# Substitutions in a minibinder against the Bacillus subtilis arsenical resistance operon repressor

The target is the arsenical resistance operon repressor from Bacillus subtilis.

Target sequence: MDETKSELLRKYEQKFKALADQKRLEIMYELCQRGKTCVCDLTEIFEVTQSKLSYHLKILLDANLITKETKGTWSYYDLNDEEVNGLLSEELCCIFRKKGEGDCC

Starting binder sequence: SDAEEWLEELVEDAEDKVEAMMYFLAFYAYLRRLRRRGEISKRELRRLARRFMRAVARKAREEGSEELEKAANMIRIFMRIVQ

Predicted starting complex, target first:
């Protein structure tokens, strides 16, 4: 893997690792369906403690795949639509596509 | 087709859930490019994306791979998010 490809993969590594978990994808799907959702509702939906849910939310938040808004003592989370759809980029396609076969670059 | 050939190559190379997810994202990005260029329809894009997911699931069964079984489920969920 050349240095340019390696740098591109490092850019996406945190996001790939965040997406490679069924529970985290289920959380993202719920946010997609519901829109901005408070952590209390998420704990009810997934039947877990807030601390267990927060572990997953932190990973998603650090990868910029979701956003957080704090209103008073309550935290609300929403899907970061632009970032999630931005993962499906020309850059990512070019990393793995052979040159000259429907070249993404 | 070129898309189907690349799909098969990517699935053959995928050995764990991170690789399978990564290859799926790259393949889906390629399909979106083809759609933007008018080379495939939205319906064909969805069909090829599902074919990728099913190919991963098939490989998981053939190899007894828990990692690839997880990958197939993750891809299924992700497609619902980005549809």
């Amino acid at each position: 893997m050349d240095e340019t490809k390696s740098e591109l993969l490092r850019k996406y590594e945190q996001k790939f690792k965040a997406l490679a978990d069924q529970k985290r994808l289920e959380i993202m799907y719920e946010l997609c369906q519901r829109g901005k959702t408070c952590v209390c509702d998420l704990t009810e939906i997934f039947e877990v403690t807030q601390s267990k849910l927060s572990y997953h939310l932190k990973i998603l938040l650090d990868a910029n795949l979701i956003t957080k808004e704090t209103k008073g003592t309550w935290s609300y989370y929403d899907l970061n639509d632009e970032e999630v759809n931005g993962l499906l980029s020309e850059e990512l396609c070019c990393i793995f596509r052979k040159k000259g076969e429907g070249d993404c670059c | 087709s070129d898309a189907e050939e690349w799909l098969e190559e990517l699935v053959e190379d995928a050995e764990d859930k991170v690789e399978a997810m990564m290859y799926f994202l790259a393949f889906y990005a390629y399909l979106r490019r083809l759609r933007r260029r008018g080379e495939i329809s939205k319906r064909e894009l969805r069909r090829l994306a599902r074919r990728f997911m099913r190919a991963v699931a098939r490989k998981a069964r053939e190899e007894g791979s828990e990692e690839l079984e997880k990958a197939a489920n993750m891809i299924r969920i992700f497609m619902r998010i980005v549809q």

All structures and outcomes described here are computed predictions, not laboratory measurements.

1. The first design changes binder Trp6, which lies in helix 1 against target Phe96 and Arg97, to Tyr. The modelled interaction gets stronger, and this design becomes the current lead. Tyr6 stays against Arg97 and hydrogen bonds to the backbone of target Cys93, while binder Leu10 picks up Phe96. The hydroxyl probably adds a polar anchor to the aromatic contact.

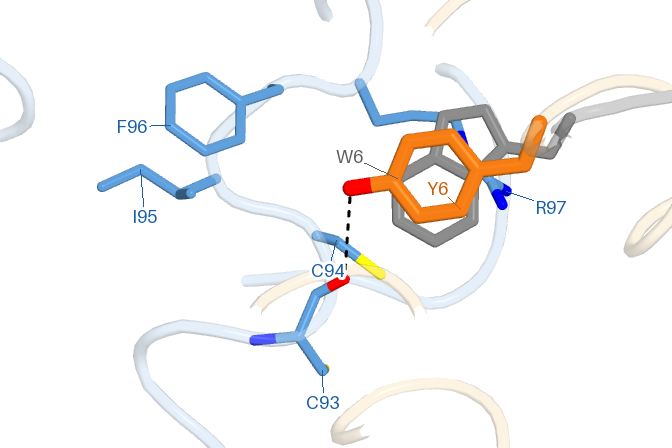
Trp6 to Tyr near target Cys93, Phe96 and Arg97, with the old side chain gray, the new one orange and target residues blue. In every panel, a dashed line is a polar contact in that particular model; the discussion ignores those that don't recur across predictions.

2. This design combines Asp2 to Tyr, Arg36 to Tyr, Arg80 to Ile and Ile81 to Met. Asp2 and Arg36 form salt bridges with target Arg97 and Glu90, respectively. In helix 4, Arg80 touches target Tyr29, and Ile81 touches Met28 and Tyr29. The set is predicted to be very harmful and is dropped. Tyr2 hydrogen bonds to target Arg97 and Lys98, Tyr36 has no stable partner, and both helix 4 positions keep their contacts, with Met81 adding target Cys32. Losing the original salt bridges and the binder's Tyr6 hydrogen bond may contribute.

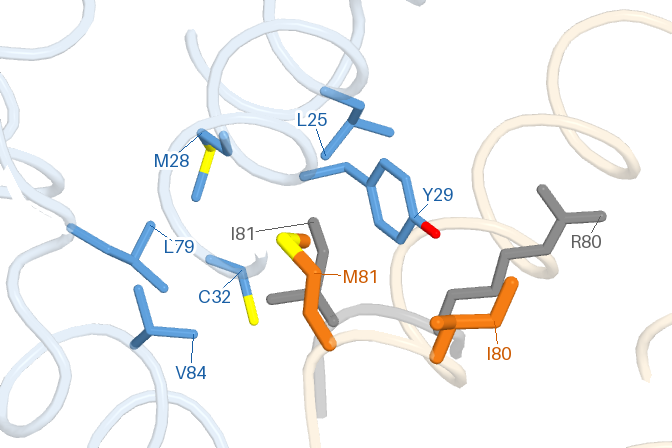
Ile81 to Met and Arg80 to Ile near target Met28, Tyr29 and Cys32.

3. The substitutions are Glu8 to Arg, Val18 to Thr, Leu25 to Val and Ala26 to Ile. Glu8 has no lasting target contact; the others, in helix 2, touch target Ala20, Phe16 and Phe96, respectively. Predicted to be helpful, all four enter the current lead. Arg8 stays unengaged, Thr18 keeps Ala20, Val25 adds target Leu87, and Ile26 reaches target Leu92, Cys93, Ile95 and Phe96. Better filling of this hydrophobic patch is a plausible reason, although no substitution is isolated.

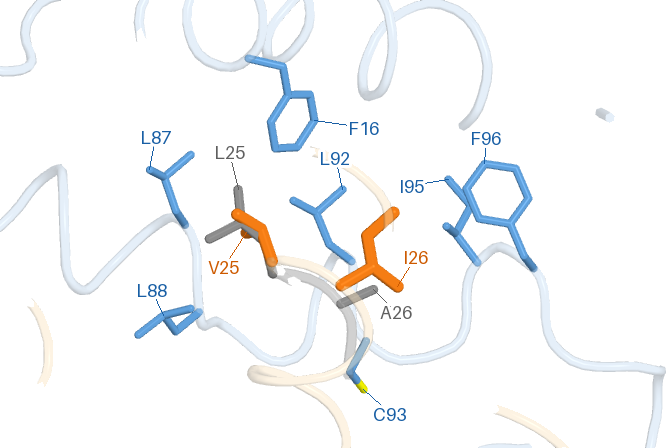
Ala26 to Ile and Leu25 to Val near target Phe16, Leu87, Leu92, Ile95 and Phe96.

4. Next come Glu5 to Arg, Tyr28 to Val, Ala29 to Asn and Met74 to Leu. Glu5 sits near target Glu101, Tyr28 touches target Leu88, Ala29 meets target Leu88 and Cys93, and Met74 covers target Ala20, Asp21, Gln22 and Leu25. The modelled interaction gets much weaker, so the current lead stands. Arg5 finds no partner, Val28 only grazes Leu88, and Leu74 retains the methionine's contacts. Asn29 exchanges Cys93 for backbone hydrogen bonds with target Leu87 and Ser89. Poorer nonpolar coverage around Leu88 may outweigh those bonds.

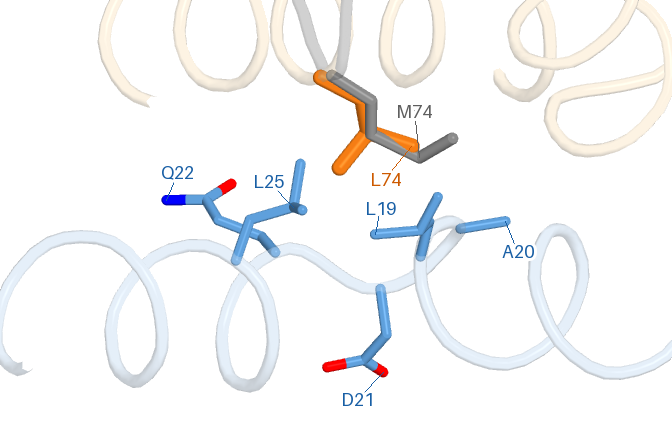
Met74 to Leu near target Ala20, Asp21, Gln22 and Leu25.

5. Arg37 to His alters a helix 2 residue that only brushes target Asp103. The substitution is predicted to be harmless but brings no gain and is not kept. His37 hydrogen bonds to Asp103, and binder Arg33 gains a salt bridge there. Such bonds to the target's terminal loop may do little more than replace bonds to water.

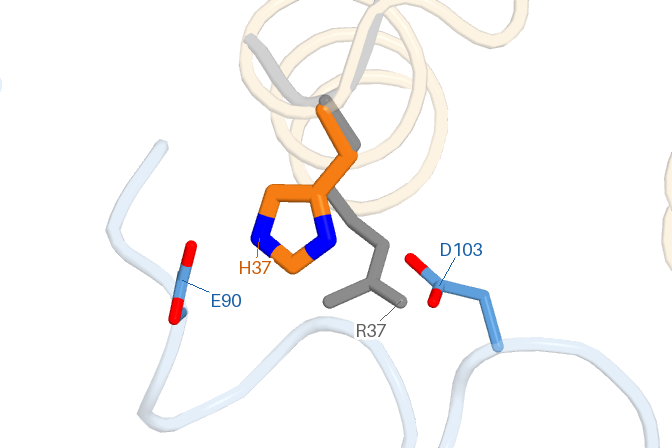
Arg37 to His near target Glu90 and Asp103.

6. Met22 to Val shortens a helix 2 side chain resting against target Phe16 and Phe96. The result is a weaker modelled interaction, and methionine stays. Val22 reaches only Phe16, and binder Tyr6 loses target Arg97. A short, branched side chain probably fills the space beside these aromatic rings less well than flexible methionine.

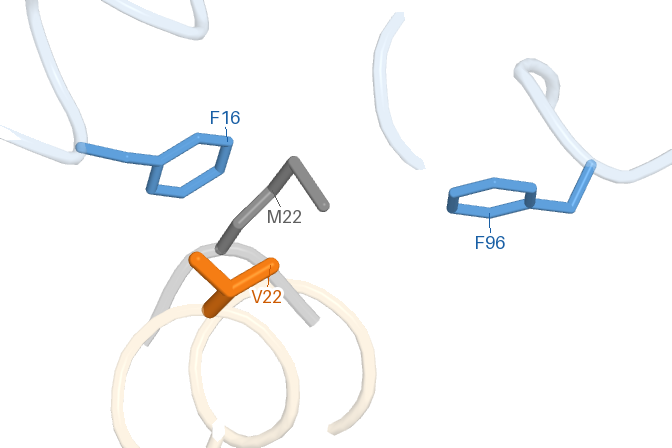
Met22 to Val near target Phe16 and Phe96.

7. Leu34 to Lys replaces a helix 2 residue in marginal contact with target Asp103. The modelled interaction is essentially unchanged, and the current lead is retained. Lys34 forms a salt bridge with Asp103, but binder Arg33 loses its bridge to target Glu90, so the effects may cancel.

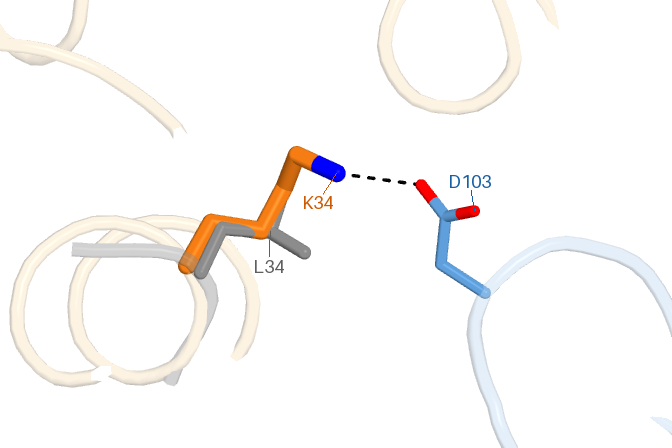
Leu34 to Lys beside target Asp103.

8. This design carries Asp2 to Ala, Tyr6 to Arg, Glu39 to Lys and Glu69 to Lys. Asp2 skims target Arg97 and Gly102, while Tyr6 bonds to the target's Cys93 backbone and touches Phe96 and Arg97. Glu39 lies against target Asp103, and Glu69 has no stable partner. Together they are predicted to be slightly harmful and are discarded. Arg6 trades the Cys93 bond for one to the Phe96 backbone and a salt bridge with target Glu101. Ala2 grazes Glu101, and neither lysine engages. The new polar contacts may only partly replace the tyrosine's.

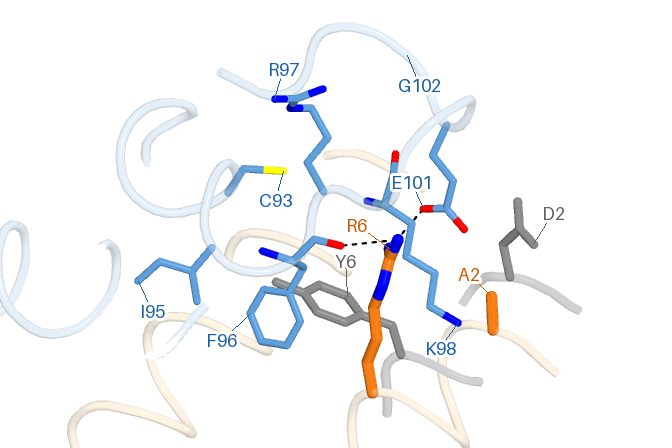
Tyr6 to Arg and Asp2 to Ala near target Cys93, Phe96, Arg97 and Glu101.

9. Asp2 to Ala and Glu69 to Lys return, now with Tyr28 to Leu and Asn73 to Arg. Asp2 and Glu69 make little or no contact, Tyr28 rests against target Leu88, and Asn73 scarcely reaches target Gln22. The combination is predicted to be neutral and is not adopted. Ala2 brushes target Asp103, Lys69 stays free, Leu28 keeps Leu88, and Arg73 hydrogen bonds to Gln22. Leucine appears large enough to stand in for tyrosine here.

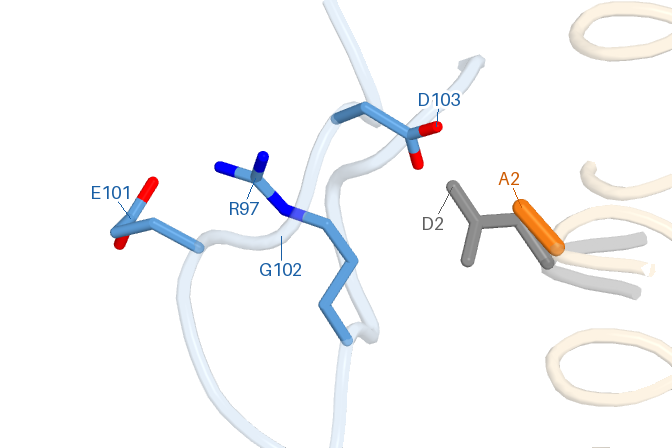
Asp2 to Ala near target Arg97, Gly102 and Asp103.

10. Tyr6 to Phe removes the hydroxyl from the residue that bonds to the target's Cys93 backbone and touches Phe96 and Arg97. This is predicted to be harmful, so tyrosine remains. Phe6 retains only Arg97. Since tryptophan also lacks the Cys93 bond and fares worse than tyrosine, the hydroxyl probably both anchors and positions the ring.

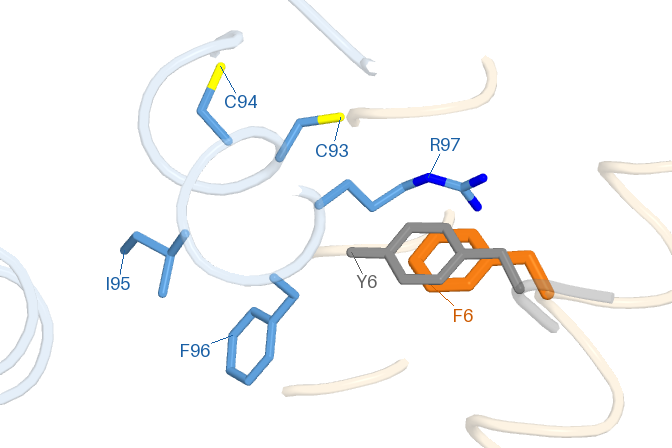
Tyr6 to Phe near target Cys93, Phe96 and Arg97.

11. Asn73 to Tyr enlarges a helix 4 residue at the fringe of target Gln22. There is no appreciable change in the modelled interaction, and the substitution is left out. Tyr73 settles against Gln22 while binder Ile77 loses it, suggesting that one contact simply replaces another.

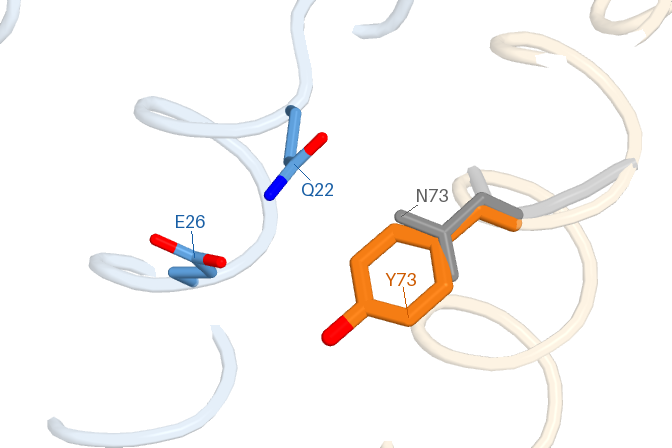
Asn73 to Tyr near target Gln22 and Glu26.

12. Tyr6 to Glu, Lys17 to Met, Ile26 to Phe and Glu39 to Lys are made together. Tyr6 and Lys17 hydrogen bond to the target backbone at Cys93 and Ala20, respectively. Ile26 occupies the patch around target Leu92 and Phe96, and Glu39 adjoins target Asp103. The modelled interaction gets far weaker, and none is kept. Glu6 pairs with target Lys98, Met17 hardly reaches Ala20, Phe26 meets the same residues as isoleucine, and Lys39 is unengaged. Losing both backbone bonds is a likely cause, though crowding by Phe26 cannot be excluded.

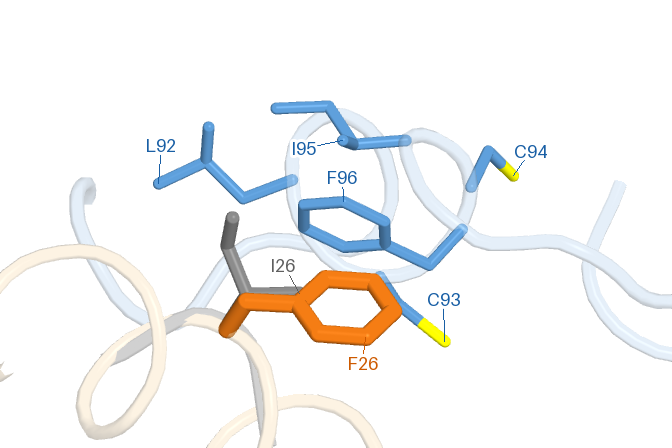
Ile26 to Phe near target Leu92, Cys93, Ile95 and Phe96.

13. This design has Leu10 to Ile, Val25 to Phe, Asn73 to Tyr and Ile77 to Asn. Leu10 touches target Phe96, Val25 meets target Phe16 and Leu87, Asn73 grazes target Gln22, and Ile77 covers target Gln22 and Leu25. The group is predicted to be very harmful and is set aside. The binder can no longer be placed reliably, so contacts cannot explain the result. Tyr73 is neutral alone, which points toward the other substitutions, perhaps through excess bulk at 25 or lost hydrophobic surface at 77.

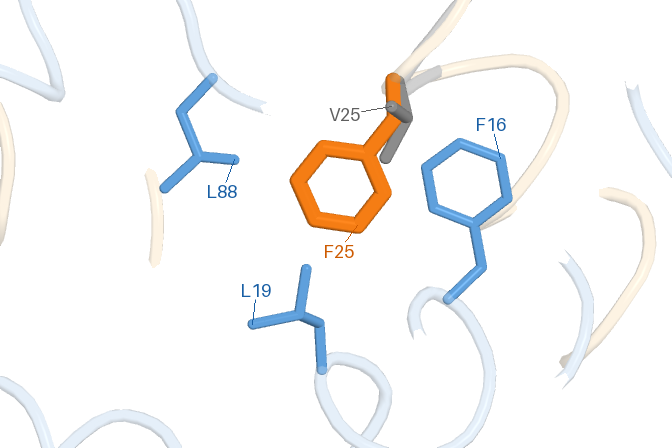
Val25 to Phe near target Phe16, Leu19 and Leu88, with the old binder superimposed on the new pose.

14. Glu39 to Lys is now made alone, at the binder loop position that holds a negative charge against target Asp103. The modelled interaction gets slightly stronger, making this the current lead. Lys39 forms a salt bridge with Asp103 that it lacks in designs 8 and 12. Because bonds to Asp103 bring no gain in designs 5 and 7, relief of repulsion may matter more than the bridge itself.

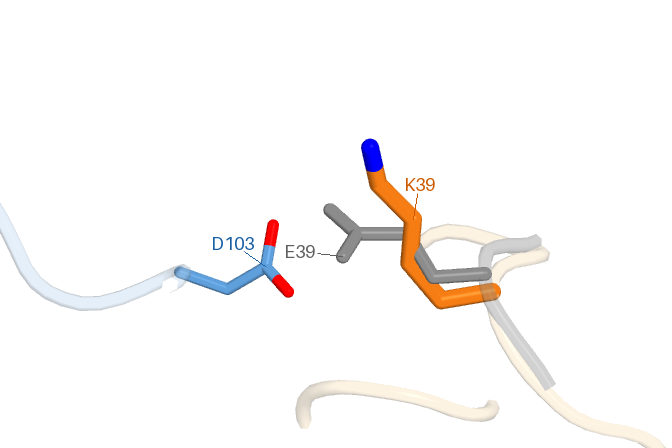
Glu39 to Lys beside target Asp103.

15. Lys17 to Phe replaces the helix 2 residue that hydrogen bonds to the backbone of target Ala20. The substitution is predicted to be severely harmful, and lysine is retained. No dependable bound arrangement emerges, so the new contacts are unknown. The phenylalanine side chain cannot donate that bond, which may explain the loss and is consistent with Met17 in design 12.

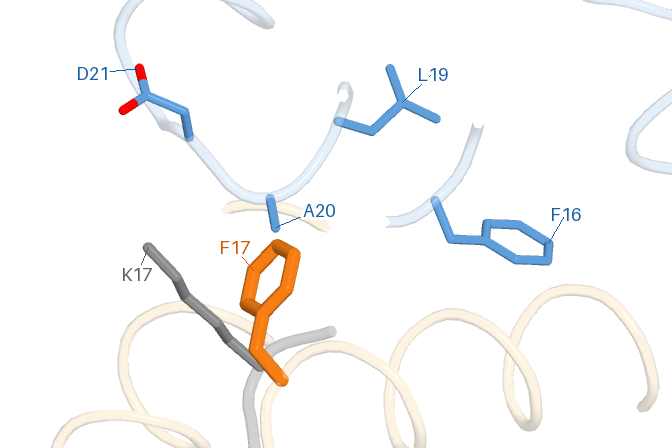
Lys17 to Phe near target Phe16, Leu19, Ala20 and Asp21.

16. Arg36 to Asn shortens a helix 2 residue that forms a salt bridge with target Glu90. Predicted to be harmless but no better, it is not carried forward. Asn36 has no persistent contact, while binder Arg33 gains a bridge to target Asp103. The Arg36 bridge thus seems dispensable and is unlikely to explain design 2 by itself.

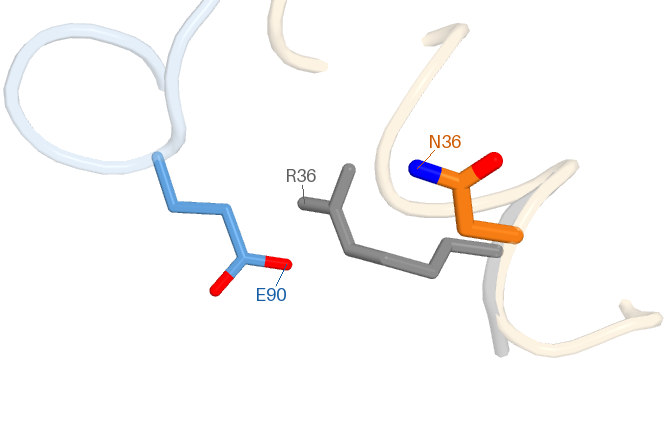
Arg36 to Asn beside target Glu90.

Design 14 is the best overall, with a confidently predicted interface and a far stronger modelled interaction than the start. It carries Trp6 to Tyr, Glu8 to Arg, Val18 to Thr, Leu25 to Val, Ala26 to Ile and Glu39 to Lys.

Final binder sequence: SDAEEYLRELVEDAEDKTEAMMYFVIFYAYLRRLRRRGKISKRELRRLARRFMRAVARKAREEGSEELEKAANMIRIFMRIVQ

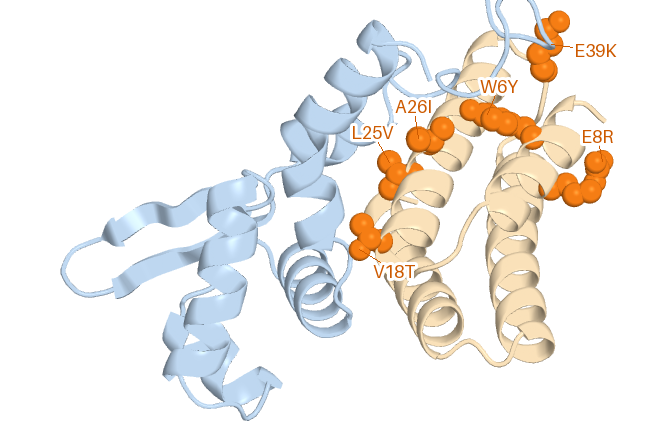
The final complex, with the target pale blue, the binder pale orange and side chains that differ from the start as orange spheres.

The predictions favor a hydrophobic helix 2 face flanked by hydrogen bonds to the target backbone. Single substitutions support Tyr6 for its bond to target Cys93, Lys17 for its bond to target Ala20, and the long, flexible Met22 beside target Phe16. Evidence from combinations suggests Val25 and Ile26 against the target's Phe16, Leu87, Leu92 and Phe96 surface, with a sizeable side chain at 28 and a small one at 29 over target Leu88. Binder Met74, Ile77 and Ile81 extend the nonpolar contact between target Ala20 and Tyr29, though none is tested alone.

Near target Asp103, the predictions mildly prefer lysine to glutamate at binder position 39, whereas extra contacts from 34, 37 and 73 add little. They disfavor removing either backbone anchor or shortening Met22 to valine and, less certainly, placing an aromatic ring at 25 or polar residues at 29 and 77.